# A nanobody against the potassium uptake protein KtrA

A tryptophan on a helix near the end of the chain marked the site, with a glutamine next to it and a methionine nearby. The target was the putative potassium uptake protein KtrA from Mycoplasmopsis, and the binder was a nanobody of 118 residues. Every structure and every verdict on binding here came from computation, not measurement.

The target sequence: MKLIKKNNSQSNAICVIGAGRFGSAVITQLIEIGKEVVAVDKSADNLKQFKDEIDEVVILDAADIKALKAINIQRFETVVVAVANIDNIEIVSALLELKVANIIARASTKRHARVLRQMGANIIVNPEQESGTRTAVIAANENFALYSEFLHELVDDFVIGFSDVKNSTIFDKPIKDLNFPAMGVTVVLVRRNGQTYQITGDFVLKENDQVSIVGKIPSVNSVFQWLNSVN

The starting nanobody: EVQLLESGGGEVQPGGSLRLSCAASGFTFSDNLMHWYRQAPGKQREWVSTIFVAGGTKYAESVKGRFTISRDNAKNTLYLQMSSLRAEDTAVYYCARGGTGRPGKNVWGQGTLVTVKP

Folding the sequences together gives this model.
């Protein structure tokens, strides 16, 4: 039984403009998540790897608003602009003019990000800065190397990260008795035996629990030092 | 290289007070968890107190209410204010920087002797 289309065409696919290194990583991960993808690039070579793996590849110059109109770009609720250079300002401007609902735009600098935000892009990403911050935390603290895939910058130098509970002074104590807020962090999750718990103050920590904590990098590091401390 | 130098130990009467200091160098003091430990003759080294980067503190039950840990990040110095001292507080007191890595092994100072005598 075919789905009935509404008067306004709407696609469930996510459109990714730019299939360079970052754009290809976005497309690959969207496929892994099970999303429908339409990939757009002005170079056919950049799209070759996706021809048989996604719903549609489109060769066009996304800075050309007429080309975006011709493919009915506004049918996509979300468009990712993965092109990093200054030309992406024209692409984002065209998408805004065509009333695309959600624009996720790549920025290369803080100034570029500010311009894109002032224009009205919904979400700005800076992969180089984000990866640089994560890499620096890993390099400065061996404990983060075990859980680096879960280390994320949030806002204003706050991060979330994971650590094992190895310090025996913590075993069998409820979280409320340990006063994590005075240490500059908030405990969010505990992972135990392959299961994840959203915690309360009454949750009792045990040896080898993996705790996730939120805080500024220096505070998170000092709490990791404490969680991993052995005499 | 990391150096931790304790001072301020000595003899004191029961009920007396002492202030220990630990001068730190060779690392970013303000970014690190700091501890005091002690070791009485013939016993294992035991944890006394911890101070976190954000200023939170923790104490062993045997010293809670009598000892106060503090830090001065401008001077790269850790302190332990000890009051209401008892004979069982007699020990070599060690400053430690919290370890980094898995497991986190502390970096230790040379210690300062505190003797509580009647």
């Amino acid at each position: 039984m075919k789905l009935i289309k509404k008067n306004n065409s709407q696609s469930n696919a996510i459109c990714v403009i730019g299939a360079g290194r970052f754009g290809s990583a976005v497309i690959t991960q969207l496929i892994e998540i099970g999303k429908e993808v339409v990939a757009v690039d002005k170079s056919a070579d950049n799209l070759k790897q996706f021809k048989d793996e996604i719903d549609e590849v489109v060769i066009l110059d996304a800075a050309d608003i007429k080309a975006l109109k011709a493919i009915n770009i506004q049918r996509f609720e979300t468009v990712v602009v993965a092109v990093a250079n200054i030309d992406n300002i024209e692409i984002v401007s065209a998408l805004l003019e065509l009333k695309v609902a959600n624009i996720i735009a790549r920025a290369s600098t803080k100034r570029h990000a500010r311009v894109l935000r002032q224009m009205g892009a919904n979400i700005i990403v800076n992969p180089e800065q984000e990866s640089g911050t994560r890499t620096a935390v890993i390099a400065a603290n061996e404990n983060f190397a075990l859980y680096s895939e879960f280390l994320h910058e949030l806002v204003d130098d706050f991060v979330i990260g994971f650590s094992d509970v190895k310090n025996s002074t913590i075993f069998d104590k409820p979280i409320k008795d340990l006063n994590f807020p005075a240490m500059g962090v908030t405990v969010v999750l505990v992972r135990r035996n392959g299961q994840t718990y959203q915690i309360t103050g009454d949750f009792v920590l045990k040896e080898n629990d993996q705790v996730s904590i939120v805080g500024k990098i220096p505070s998170v590091n000092s709490v990791f030092q404490w969680l991993n401390s052995v005499n | 290289e990391v150096q931790l130098l304790e001072s301020g130990g000595g003899e004191v009467q029961p009920g007396g007070s002492l202030r220990l200091s630990c001068a730190a160098s060779g690392f970013t003091f303000s970014d690190n968890l700091m501890h005091w430990y002690r070791q009485a003759p013939g016993k294992q080294r035991e944890w006394v107190s911890t101070i976190f980067v954000a200023g939170g503190t923790k104490y062993a039950e045997s010293v809670k209410g009598r000892f106060t840990i503090s830090r001065d990040n401008a001077k790269n110095t850790l302190y332990l204010q000890m009051s209401s001292l008892r004979a069982e507080d007699t020990a070599v007191y060690y400053c430690a920087r919290g370890g980094t890595g898995r497991p986190g092994k502390n970096v230790w100072g040379q210690g300062t002797l505190v003797t509580v005598k009647p």

Numbering ran sequentially along each chain, with no antibody scheme, so any residue above 118 belonged to the target. At the start, the nanobody's Leu33, Phe52 and Lys58 gathered around that tryptophan, Trp226, while Asn32 and the backbones of Leu33 and Gly98 hydrogen-bonded to Gln225. Each design was made from the current lead and compared with it.

## The loops around the Trp226 helix

The first design combined V53G in CDR2 with G101P in CDR3. Val53 had rested on the target's Pro218 and Ser222, while Gly101 had only grazed Asn143 and Asn228. Predicted binding was sharply reduced, and no reliable pose emerged. Lost packing or a backbone constrained by proline could have been responsible, but the pairing left that open.

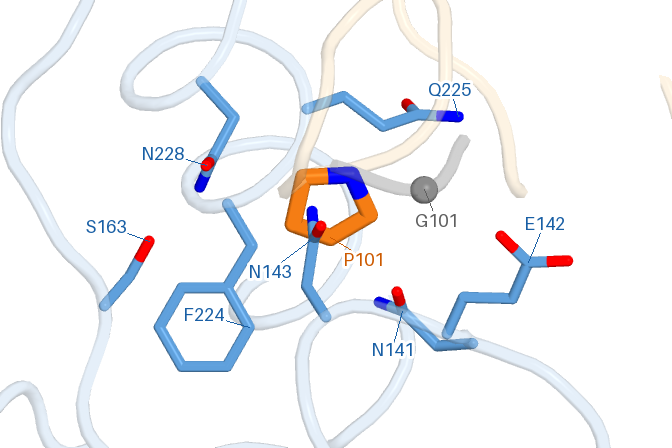
G101P laid onto the lead's pose near Asn143 and Asn228, with the old side chain gray, the new one orange and target residues blue. Each close-up shows one of several predicted models, with close polar atoms joined by dashes; a bond that most other predictions lack is treated as absent in the text.

Next came P103N, at a CDR3 proline that lay against the target's Val230. Predicted binding was essentially unchanged, and the lead stayed. The asparagine only brushed Lys166, Asn228 and Val230, while the binder's Arg102 left Leu146 and Gly104 lost its backbone bond to Asn228. Those contacts apparently mattered little in this setting.

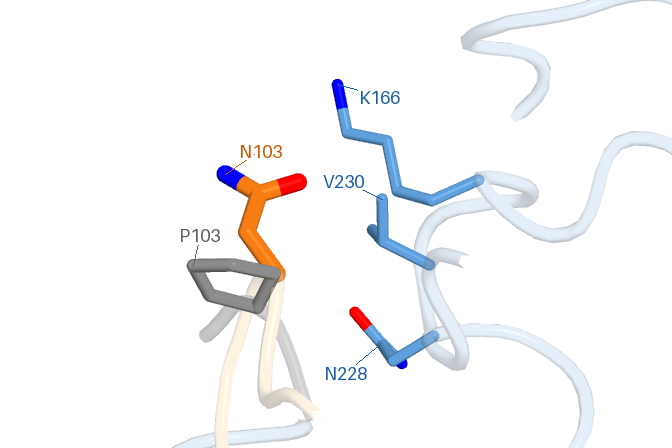
P103N beside the target's Lys166, Asn228 and Val230.

G99T put a branched side chain on a CDR3 glycine that had made faint contact with the target's Gln225. The predicted effect was strongly negative. There was no trustworthy pose to inspect, but glycine can adopt backbone angles that threonine resists, and the loop may have needed them.

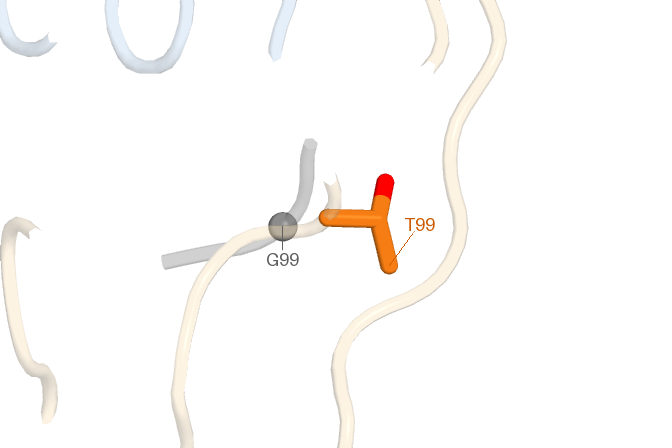
G99T, with no target residue close enough to be drawn.

F52Y added a hydroxyl to the CDR2 ring that sat against the target's Met183, Val223 and Trp226. This design was expected to be a much weaker binder, and its position on the target was uncertain. A hydroxyl buried among nonpolar groups gives up water without gaining a partner, which was a plausible cost here.

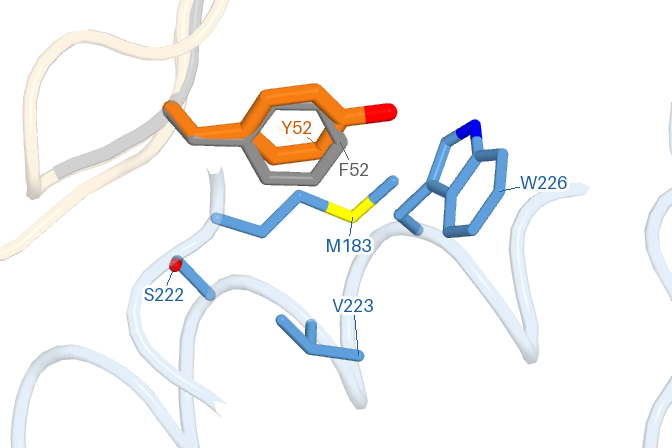
F52Y laid onto the lead's pose, among the target's Met183, Ser222, Val223 and Trp226.

D31E, L33G and G98P arrived together. In CDR1, Asp31 had skimmed the target's Pro218, and Leu33 had pressed against Ser222, Gln225 and Trp226. The backbones of Leu33 and Gly98 had both bonded to Gln225. The combination was predicted to destabilize the complex, and it gave no dependable pose. Glycine removed a hydrophobic side chain and proline restricted the backbone, so either was a reasonable suspect, though none of the three was isolated.

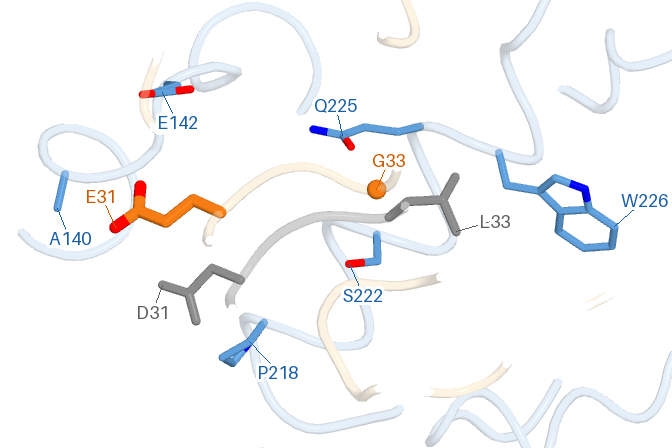
L33G and D31E near the target's Pro218, Ser222, Gln225 and Trp226.

G101I changed just the glycine that lay loosely beside the target's Asn143 and Asn228. Predicted binding fell steeply, with no clear placement for the nanobody. Both designs that replaced Gly101 had now fared badly, suggesting that the loop needed flexibility or very little bulk there.

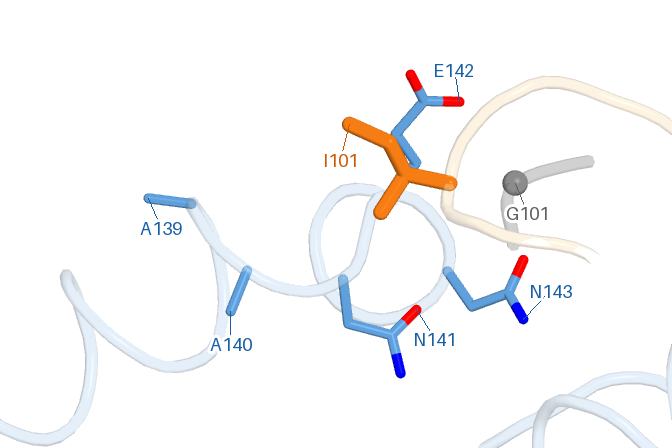
G101I laid onto the lead's pose, next to the target's Asn141, Glu142 and Asn143.

Another design altered CDR3 with G99S, P103N and G104N. Gly99 had grazed the target's Gln225, Pro103 had leaned on Val230, and Gly104 had made backbone-to-backbone hydrogen bonds with Asn228 and Val230. The predicted effect was negative, and new contacts could not be assigned. Since P103N alone had been neutral, suspicion fell on the glycine substitutions.

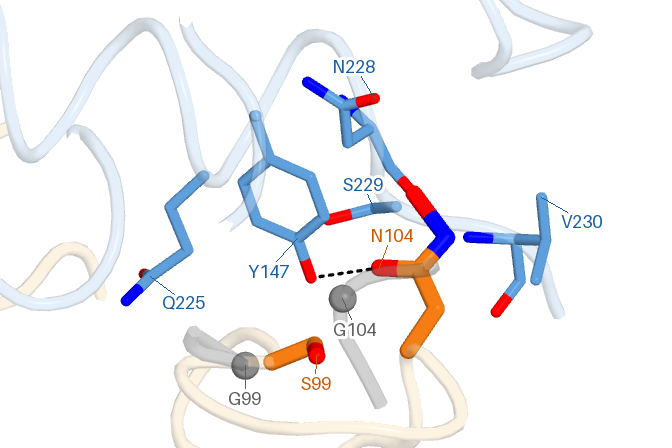
G104N and G99S with the target's Tyr147, Gln225, Asn228 and Val230.

G99S then appeared by itself, at the glycine bordering the target's Gln225. It was predicted to destabilize the complex severely, again without a settled pose. Serine and threonine had both been costly, so the position probably required glycine itself. Why the preceding triple substitution had suffered less remained unexplained.

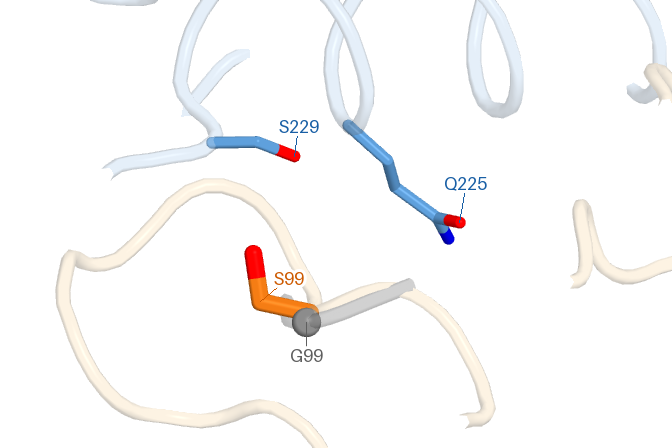
G99S near the target's Gln225 and Ser229.

L33H replaced the CDR1 leucine that fitted against the target's Ser222, Gln225 and Trp226. A far weaker binder was expected, and no convincing pose was found. Histidine is flat and polar, and likely made a poor substitute for an aliphatic side chain beside the tryptophan. The starting design remained the current lead.

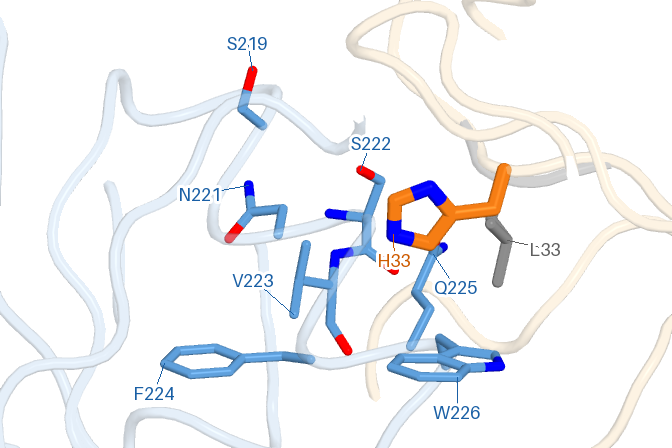
L33H laid onto the lead's pose, facing the target's Ser222, Gln225 and Trp226.

## CDR2 beside Met183 and Ser222

K58L in CDR2 was paired with T100V in CDR3. Lys58 had lain across the target's Met183 and Trp226 and hydrogen-bonded to the backbone of Leu178, while Thr100 had scarcely reached Glu142 and Gln225. Predicted binding was improved, and this became the current lead.

Leu58 nestled against the target's Leu178, Met183 and Trp226, and Val100 met Leu146 and Tyr147. The binder also gained backbone hydrogen bonds from Val53 to Ser222 and from Gly99 to Ser229, and its Arg102 reached Ser148, although Leu33 left Ser222 and Ala54 left Met183. Added nonpolar packing may have helped, but neither substitution could take the credit alone.

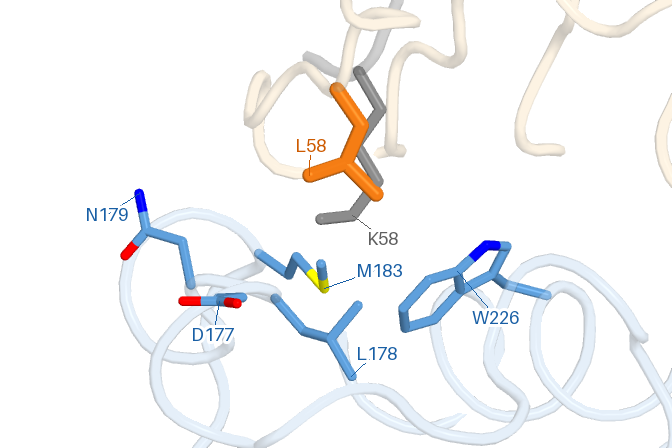
K58L among the target's Leu178, Met183 and Trp226.

V53A shortened a CDR2 valine that, in this lead, touched the target's Ser222 and bonded to it through the backbone. The substitution was predicted to stabilize the complex and was carried forward. Ala53 kept the hydrogen bond and rested on Pro218. In CDR1, Asp31 now contacted Pro218 and made a backbone bond to Asn221, and Leu33 regained Ser222. The binder's Leu58, Gly99 and Arg102 lost their respective contacts with Met183, Ser229 and Ser148. The smaller side chain perhaps let CDR1 settle closer to the helix.

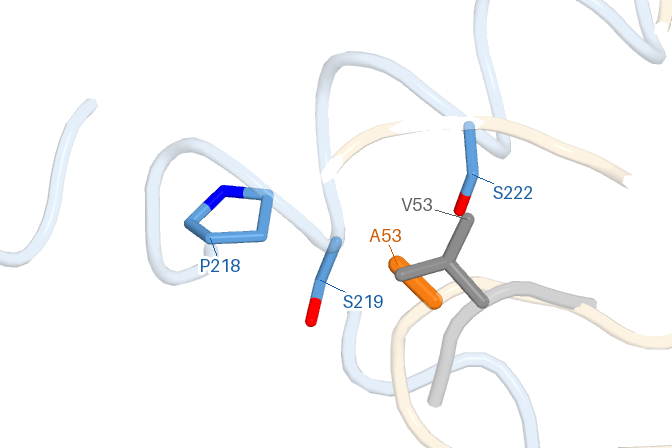
V53A beside the target's Pro218, Ser219 and Ser222.

## The rim of the interface

F27Y, G104S and N106V formed the next design. Phe27 had lightly touched the target's Glu142, Gly104 had bonded to the backbone of Asn228, and Asn106 had held no lasting contact. Predicted binding was reduced, so the lead stood. Tyr27 found no steady partner, Ser104 only grazed Tyr147, and Val106 brushed Asn231. The binder's Arg102 also lost a salt bridge with Asp164, and Pro103 came off Val230. This pattern suggested a disturbed CDR3, possibly from replacing Gly104, though that substitution was not isolated.

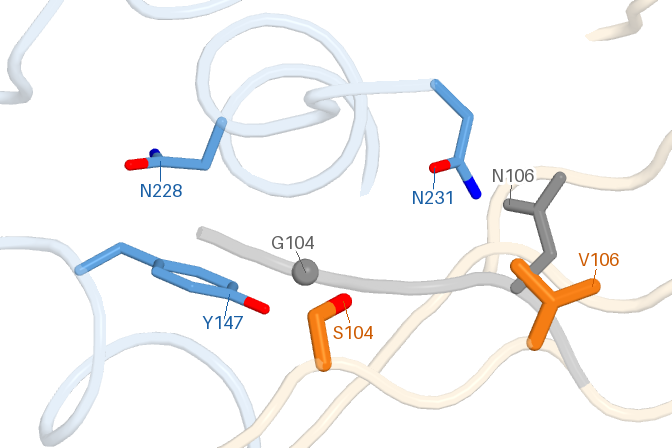
G104S and N106V near the target's Tyr147, Asn228 and Asn231.

D31Y came with L58Q and V100T, which restored the original threonine. Asp31 had contacted the target's Pro218 and bonded through its backbone to Asn221, Leu58 had rested on Trp226, and Val100 had by now moved to Asn143. The predicted effect was positive, and all three entered the current lead.

Tyr31 lay across the target's Ile217 and Pro218, while Gln58 and Thr100 kept their predecessors' partners. The binder's Thr28 gained a hydrogen bond to Glu142, and Arg102 added contacts with Ser148 and Asn228. An aromatic ring covering two nonpolar residues offered an attractive explanation, but its share of the gain could not be separated.

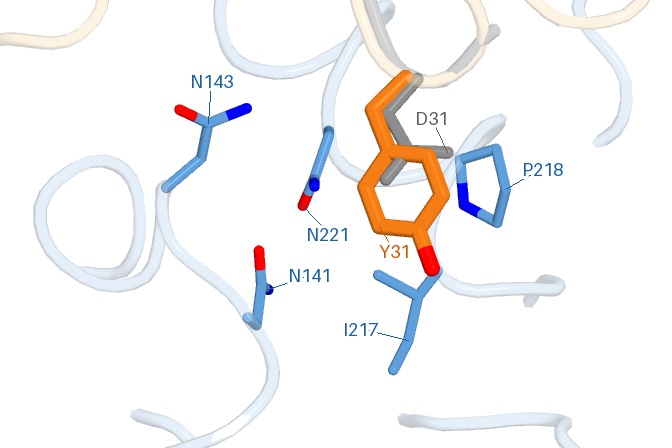
D31Y with the target's Ile217, Pro218 and Asn221.

Q58Y exchanged the CDR2 glutamine resting on the target's Trp226 for a ring. Predicted binding stayed about level, and glutamine was retained. Tyr58 hydrogen-bonded to the backbones of Leu178 and Asn179 and leaned on Met183 in place of Trp226, while the binder's Arg102 withdrew from Ser148 and Asn228. Gains and losses may have cancelled.

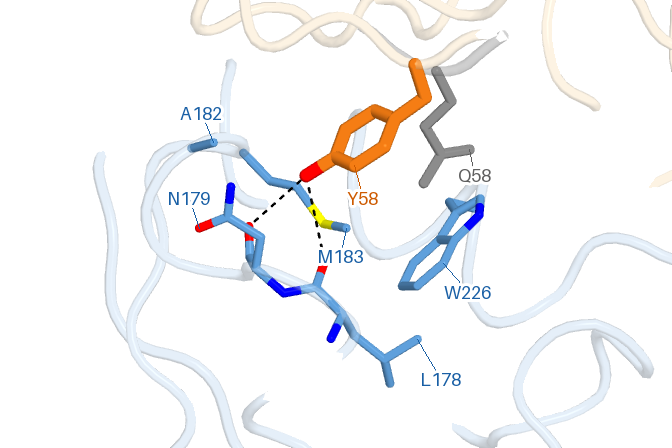
Q58Y near the target's Leu178, Asn179, Met183 and Trp226.

T28S was combined with P103N. Thr28 in CDR1 had bonded to the target's Glu142 through both backbone and side chain, and Pro103 had touched Lys166 and Val230. The predicted effect was roughly neutral, and neither was kept. Ser28 had no stable contact, and Asn103 hardly reached Val230. The binder's Gln58 gained a hydrogen bond to Trp226, while Arg102 lost its packing against Leu146, Tyr147 and Ser148. These outer contacts again seemed negotiable.

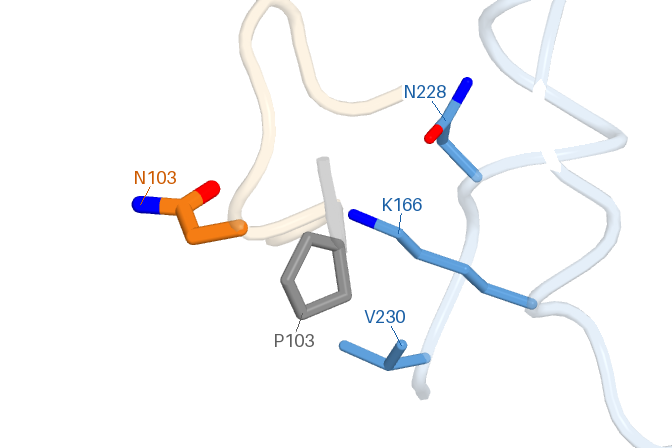
P103N alongside the target's Lys166, Asn228 and Val230.

R102W replaced a CDR3 arginine that had formed a salt bridge with the target's Asp164, bonded to the backbone of Ala145, and touched Leu146, Tyr147, Ser148 and Asn228. Predicted binding was about unchanged, leaving the lead in place. The pose shifted, with Trp102 against Leu146, Asp164, Lys166 and Asn228. The binder's Thr28 lost both bonds to Glu142, and Asn32 lost its packing against Gln225. The broad ring may have compensated for the missing polar interactions.

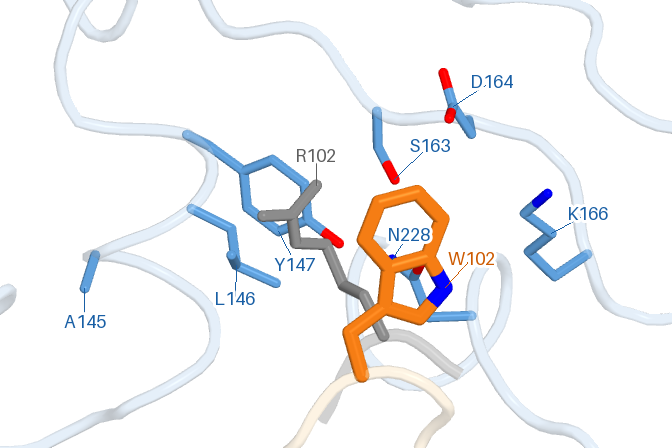
R102W among the target's Leu146, Asp164, Lys166 and Asn228.

## The nonpolar patch and the CDR3 backbone

F52Y, G98D and G104I were made together. Phe52 had fitted against the target's Met183, Ser222, Val223 and Trp226. The backbone of Gly98 had bonded to Gln225, and that of Gly104 to Asn228 and Val230. Predicted binding was greatly reduced, no credible pose remained, and the design was set aside. F52Y alone had been very costly earlier and might have sufficed, although both glycine substitutions could have contributed.

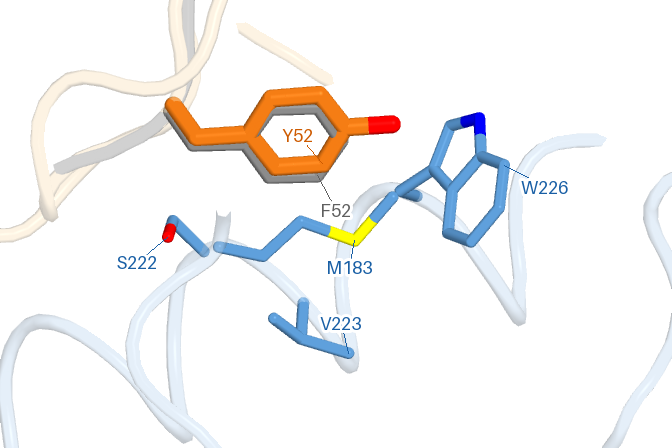
F52Y laid onto the lead's pose, against the target's Met183, Ser222, Val223 and Trp226.

## The interface as a whole

The best design overall was the lead formed by D31Y, L58Q and V100T. It differed from the start by D31Y, V53A and K58Q and was expected to be a much stronger binder, although its modelled interface carried only moderate confidence.

Its sequence: EVQLLESGGGEVQPGGSLRLSCAASGFTFSYNLMHWYRQAPGKQREWVSTIFAAGGTQYAESVKGRFTISRDNAKNTLYLQMSSLRAEDTAVYYCARGGTGRPGKNVWGQGTLVTVKP

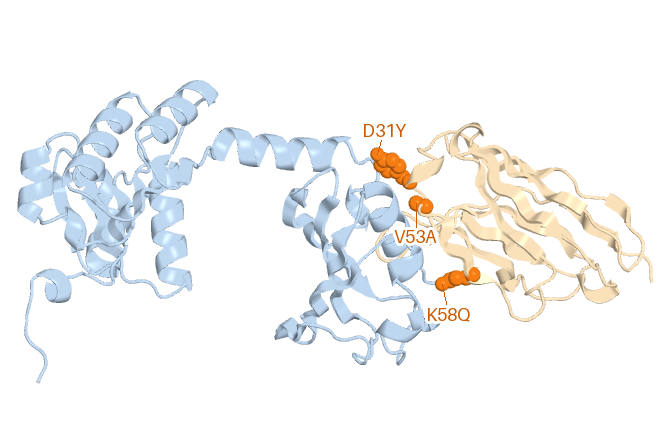
The whole final complex, with the target pale blue, the binder pale orange and the side chains that differ from the start as orange spheres.

The predictions favored a nonpolar center, with the binder's Leu33 and Phe52 against the target's Trp226 and its neighbors, supported by hydrogen bonds from Asn32 and the backbones of Leu33 and Gly98 to Gln225. Beside that center they preferred alanine to valine at position 53 and, as part of a combined change, tyrosine at 31 over the target's Ile217 and Pro218. Binder positions 28, 58, 100, 102 and 103 accepted more than one kind of side chain, so extra contacts there did not guarantee better predicted binding.

What the predictions discouraged was added polarity in the center, such as histidine at 33 or tyrosine at 52, and side chains on the CDR3 glycines. That evidence was direct for Gly99 and Gly101, and came only from combined substitutions for Gly98 and Gly104. Even where a glycine hardly met the target, the predictions favored keeping it.